Design review of a minibinder against the putative 3-methyladenine DNA glycosylase of Aeropyrum pernix

The binder covered an arginine-rich surface of the putative 3-methyladenine DNA glycosylase from Aeropyrum pernix, where helices and loops adjoin strands bearing methionine and tryptophan. It was a helical minibinder of 69 residues that met the target mainly through helix 1, with help from helix 3 and the C-terminal loop. All structures and binding outcomes here were computed predictions, and none was measured in an experiment.

Target sequence: MGRLLPKSFYYRQPDVVARELLGKILVSCASGACMRCMVTEAEAYFGECDPASRARRGRGRIWRALYGEPGRALVYGMHRQWLLNIVAHSEGMAGAVLLRSCQPLEPPRLDPPPIGPGRLARALSIDRGVDGAPVYERGSPLTLWENPEAVEGFRVACSGRVGVSEDLELPLRFYIAGNPFVSKARVSPAPKHC

Starting binder: QIREEFEILEDQVEDFVEYLKDKGYDSDEAEGLLNDIKNSKGNYPTEEVLKAFEKEFKALKKKFGIDDF

Each trial mutated the baseline, meaning the best design up to that point, and was compared with it.

1. Binder Asp15, in helix 1, was mutated to Asn. The aspartate had formed a salt bridge with target Arg61. The variant was predicted to bind more strongly than the starting design and became the baseline. Asn15 only grazed target Arg54, Arg61, Ile62 and Tyr76, so no new contact explained the gain. Possibly a neutral amide sat more comfortably among the binder's acidic Asp11, Glu14 and Glu18, especially as Asp11 already paired with Arg61.

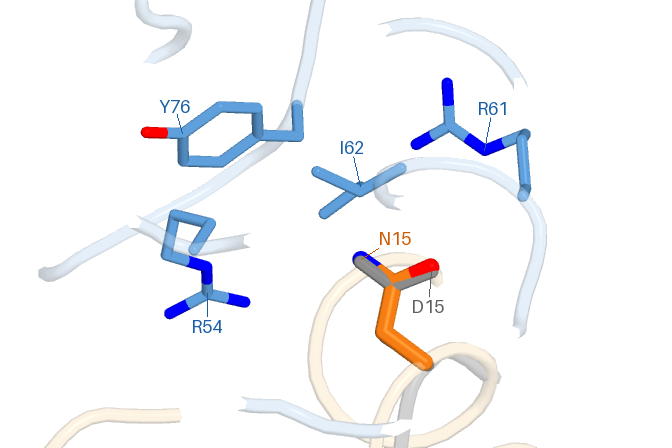
Binder Asp15 to Asn, with the old side chain in gray, the new one in orange, and target Arg54, Arg61, Ile62 and Tyr76 in blue. Here and below, any dashes link polar atoms that lie close in one sampled model; the discussion ignores those that don't recur across predictions.

2. Helix 1 of the binder received Ile8 to Val and Gln12 to Glu. Ile8 had rested against target Gly77, Arg80, Gln81 and Trp82, and Gln12 against Gly77 and Met78. With both mutations, the modelled complex was slightly tighter, and both were carried forward. The new residues kept those contacts, and Glu12 added a hydrogen bond to the backbone of target His79. A carboxylate is a good acceptor for a backbone amide, which may have helped, but neither mutation was tested alone.

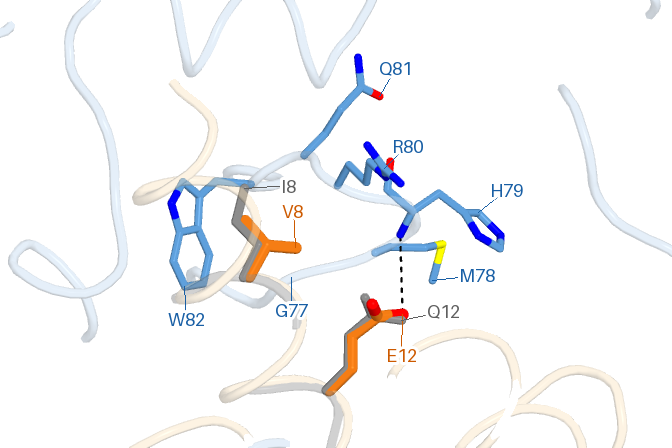
Binder Ile8 to Val and Gln12 to Glu, with target Gly77, Met78, His79, Arg80, Gln81 and Trp82.

3. Binder Glu18 to Asn, in helix 1, was paired with Lys51 to Thr, in helix 3. Glu18 had touched target Gly60, hydrogen-bonded to the Arg61 backbone and formed a salt bridge with Arg64, while Lys51 had only brushed Arg80. The predicted verdict was a large impairment, and the baseline stood. The binder could no longer be placed reliably on the target. Shortening and neutralizing the well-connected glutamate seemed the likelier cause, although the trial did not separate the mutations.

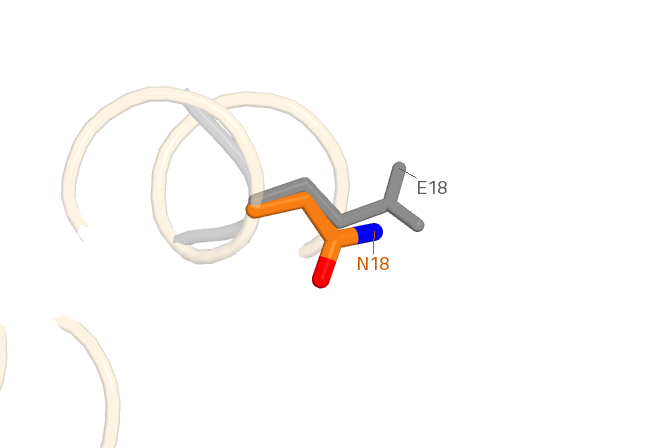
Binder Glu18 to Asn, with the old binder laid onto the new pose and no target residue close enough to draw.

4. Binder Glu5 to Tyr replaced a helix 1 residue that had lain against target Arg80 and formed a salt bridge with it. The variant was expected to bind far more weakly than the baseline and was dropped. No trustworthy bound arrangement emerged, so new contacts could not be read. Tyrosine can stack on arginine, but here the bulky, neutral ring presumably could not stand in for the charge pair.

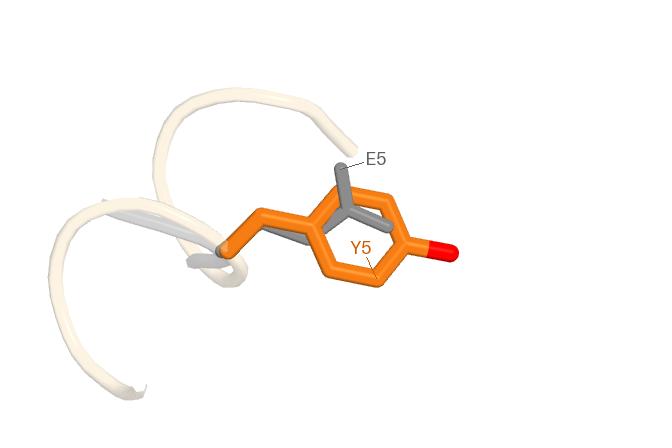
Binder Glu5 to Tyr, with the old binder superimposed on the new pose and no target residue within drawing range.

5. Binder Tyr19, in helix 1, was mutated to Thr. Its ring had leaned on target Arg57 and Gly58. With threonine in place, the computed complex was about as tight as before, and the baseline was retained. Thr19 hydrogen-bonded to the backbone of target Arg57. Elsewhere, binder Asn15 settled against target Ile62, binder Asp68 against Arg57, and the backbone of binder Phe69 gained a hydrogen bond to Arg57. These additions may have offset the loss of the ring.

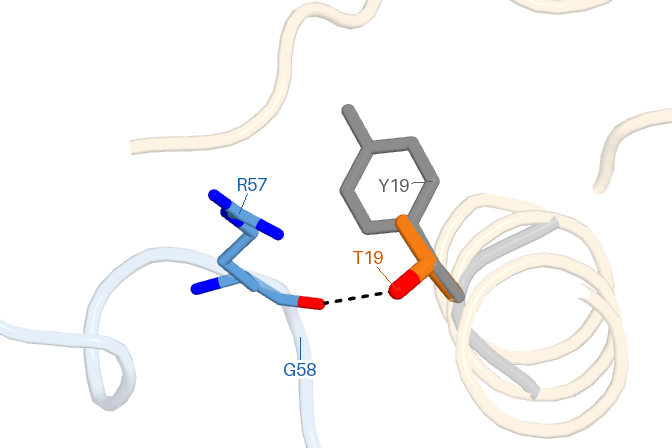
Binder Tyr19 to Thr, with target Arg57 and Gly58.

6. Binder Glu4 to Asn and Glu5 to Phe were combined near the start of helix 1. Glu4 had lain against target Trp82 and hydrogen-bonded to it, close to the like charge of target Asp127, while Glu5 had paired with Arg80. The prediction was a severe loss of binding, and the pair was discarded. The binder's position on the target became uncertain. The resemblance to trial 4 suggested that exchanging Glu5 for an aromatic residue was again responsible.

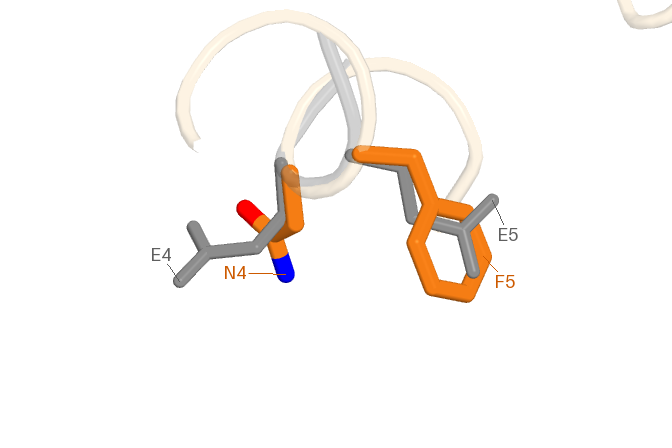
Binder Glu4 to Asn and Glu5 to Phe, with the old binder overlaid on the new pose and no target residue near enough to show.

7. Binder Glu4 to Asn was next combined with Glu48 to Lys, in helix 3. Glu4 had engaged target Trp82 near Asp127, and Glu48 had made no lasting target contact. The variant was predicted to bind on par with the baseline and was not adopted. Asn4 kept the hydrogen bond to Trp82, Lys48 stayed out of the interface, and binder Asn15 gained contact with target Ile62. Relief of the repulsion from Asp127 may have been balanced by the lost packing against Trp82.

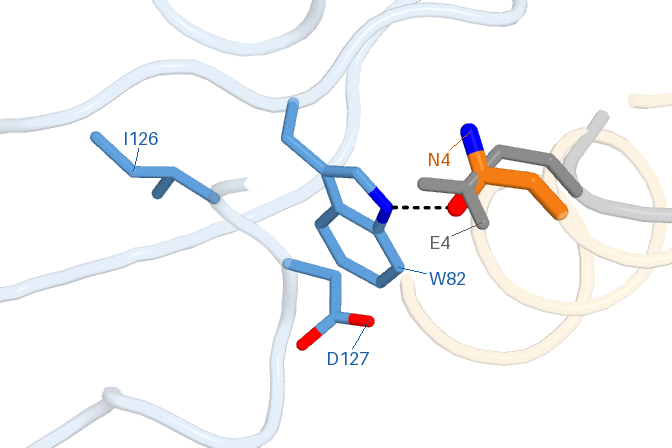
Binder Glu4 to Asn, with target Trp82, Ile126 and Asp127.

8. Binder Glu48 to Lys was paired with Asp68 to Asn, in the C-terminal loop. Glu48 had no steady partner on the target, and Asp68 only skimmed target Arg57 in this baseline. When both were introduced, the modelled binding was essentially no different, and neither was kept. Lys48 again found no partner, while Asn68 lightly touched target Arg57 and Ser165. Both positions were probably too peripheral for their charges to matter much.

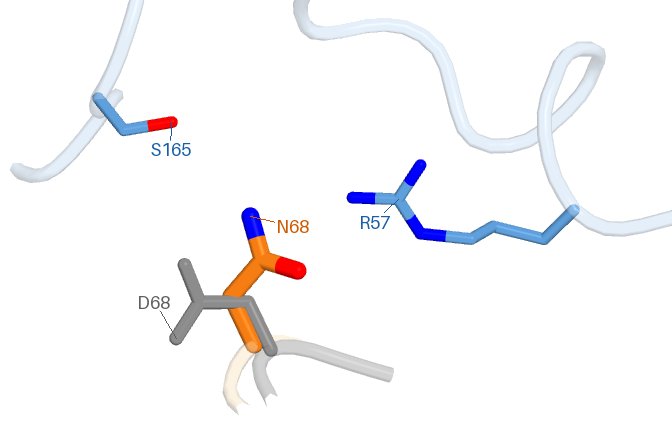
Binder Asp68 to Asn, with target Arg57 and Ser165.

9. Binder Glu5 to Leu came with Asp36 to Ser, in helix 2. Glu5 had held its salt bridge to target Arg80, whereas Asp36 had no stable target contact. The computed verdict was impaired binding, so the baseline stayed. Leu5 still lay against Arg80 but could not pair with its charge, and Ser36 remained uninvolved. Binder Glu4 also lost its hydrogen bond to target Trp82, Glu18 its salt bridge to target Arg64, and Asp22 its contact with target Gly58. Together with the aromatic substitutions, this suggested that position 5 needed charge as well as packing, though an effect of Ser36 was not excluded.

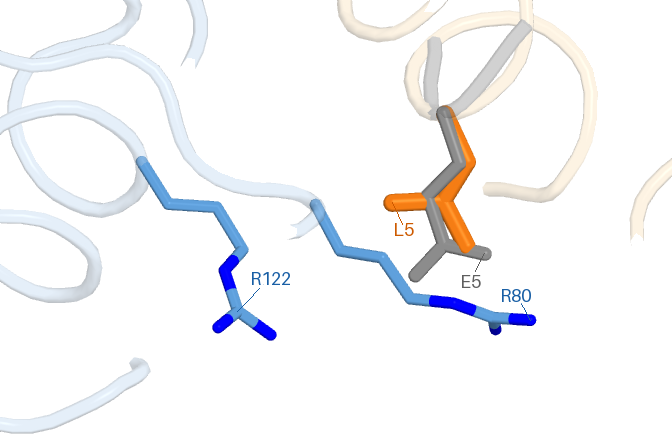
Binder Glu5 to Leu, with target Arg80 and Arg122.

10. Binder Glu4 to Asn was combined with Ile66 to Ala, in the C-terminal loop. Glu4 had contacted target Trp82 close to Asp127, and Ile66 had no persistent target contact. The variant was expected to bind slightly more strongly and became the baseline. Asn4 preserved the hydrogen bond to Trp82 without putting a negative charge near Asp127, while Ala66 stayed off the interface. Reduced repulsion was plausible, but the same Asn4 had brought no net gain in trial 7, so neither mutation could be credited alone.

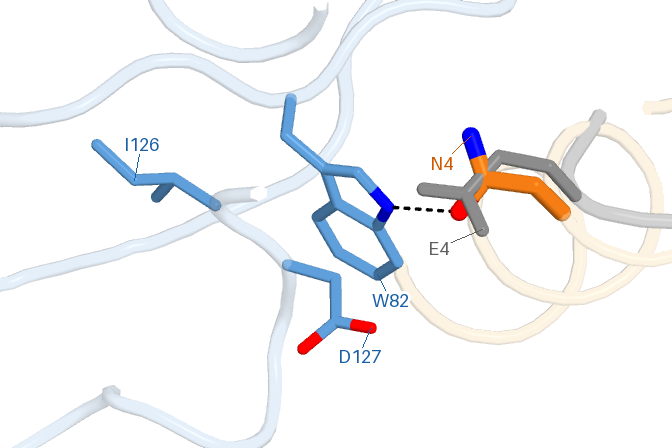
Binder Glu4 to Asn, shown beside target Trp82, Ile126 and Asp127.

11. Binder Val8 to Met, in helix 1, was paired with Phe69 to Leu, at the C terminus. Val8 had nestled against target Gly77, Arg80, Gln81 and Trp82, and Phe69 against Arg57. With these mutations, the predicted complex was far weaker, and they were set aside. Met8 lost Gly77 but kept its other neighbours, and Leu69 still touched Arg57. Along helix 1, Glu7 gained contact with target Trp82, Asp11 with target Tyr76, and Glu12 hydrogen-bonded to the backbone of target Met78. However, binder Glu5 lost its packing against Arg80, Glu18 its salt bridge to target Arg64, and Asp22 its hydrogen bond to the backbone of target Arg59. The longer methionine may have shifted the helix, although Leu69 could have contributed.

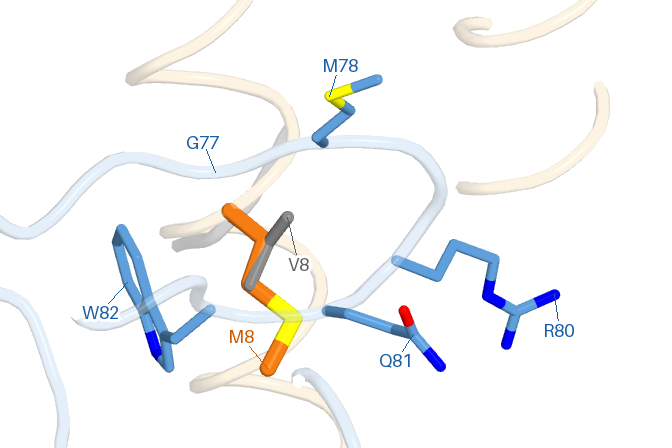
Binder Val8 to Met, with target Gly77, Met78, Arg80, Gln81 and Trp82.

12. Binder Tyr19 to Trp, in helix 1, came with Glu47 to Asp, in helix 3. Tyr19 had rested on target Arg57, and Glu47 had formed a salt bridge with target Arg80. The modelled verdict was a large impairment, and the baseline was unchanged. No dependable placement of the binder was obtained. The larger ring might have crowded the target loop, or the shorter acid might have fallen short of Arg80, but there were no contacts to distinguish these explanations.

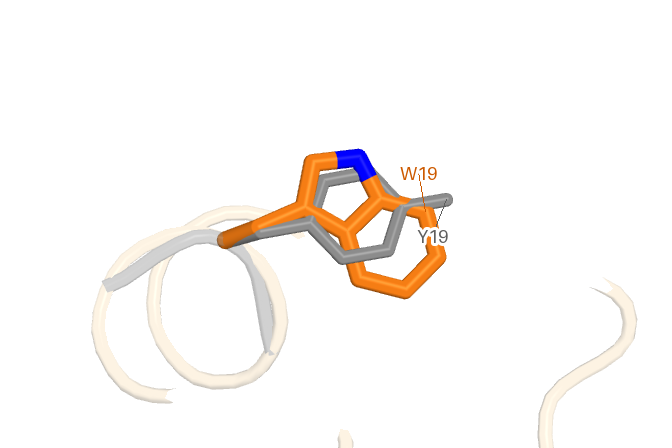
Binder Tyr19 to Trp, with the old binder laid over the new pose and no target residue close enough to appear.

13. Binder Glu14 to Asp shortened a helix 1 side chain that had formed a salt bridge with target Arg128. The variant was predicted to bind about as well as the baseline and was not carried forward. Asp14 made no steady target contact, while binder Asn15 gained contact with target Ile62. The bridge appeared dispensable, perhaps because binder Asp11 also paired with Arg128.

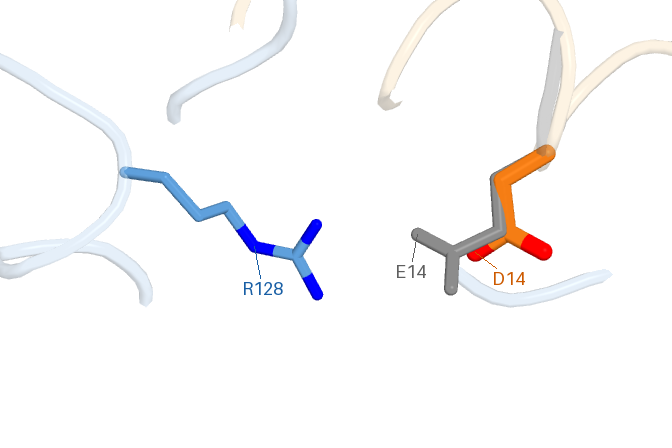
Binder Glu14 to Asp, with target Arg128.

14. Binder Asn35 to Ala, in helix 2, was combined with Asp67 to Glu, in the C-terminal loop. Neither original residue had touched the target consistently. With both introduced, the computed binding was practically unchanged, and the baseline stood. The replacements also stayed out of the interface, which probably explained their lack of effect.

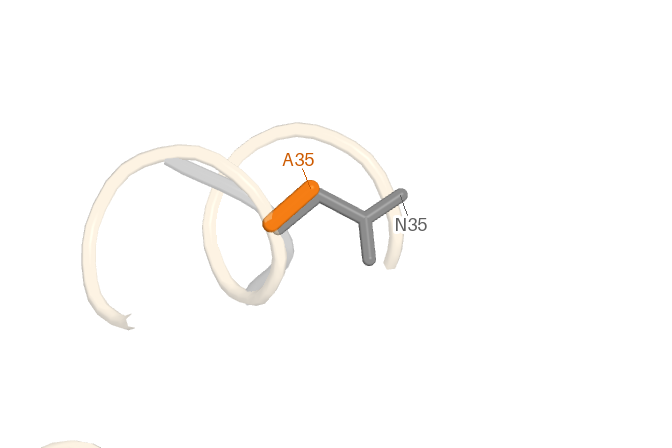
Binder Asn35 to Ala, with no target residue near enough to draw.

The best design overall came from trial 10 and carried Glu4 to Asn, Ile8 to Val, Gln12 to Glu, Asp15 to Asn and Ile66 to Ala. It was predicted to bind far better than the starting design, and its interface was modelled with confidence.

Final binder: QIRNEFEVLEDEVENFVEYLKDKGYDSDEAEGLLNDIKNSKGNYPTEEVLKAFEKEFKALKKKFGADDF

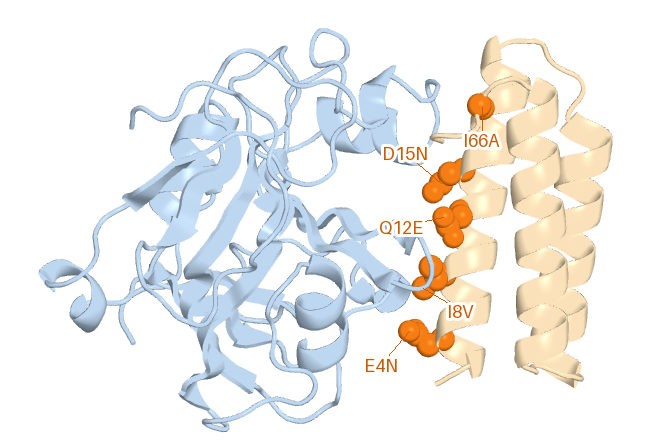
The whole final complex, with the target in pale blue, the binder in pale orange and the side chains that differ from the start as orange spheres.

The predictions favored a binder helix with acids placed to meet particular target arginines. Glu5 paired with Arg80, supported from helix 3 by Glu47, Glu54 and the nonpolar Leu50. Glu18 paired with Arg64, and Asp11, which was never varied, bridged Arg61 and Arg128. Binder Asp11, Glu12, Glu18 and Asp22 also hydrogen-bonded to the target backbone. Negative charge was not needed everywhere: neutral Asn was preferred at binder position 15 and accepted at position 4, beside target Trp82, and the Glu14 salt bridge could be spared.

For packing, the predictions favored a compact, branched side chain such as Val at binder position 8, against target Gly77 and Trp82. Binder Tyr19 and Phe69 covered target Arg57, with Thr an even exchange at position 19. The clearest change to avoid was an aromatic or other hydrophobic replacement of Glu5. Asn18, Met8 with Leu69, and Trp19 with Asp47 also warranted caution, although their large predicted losses all came from paired mutations.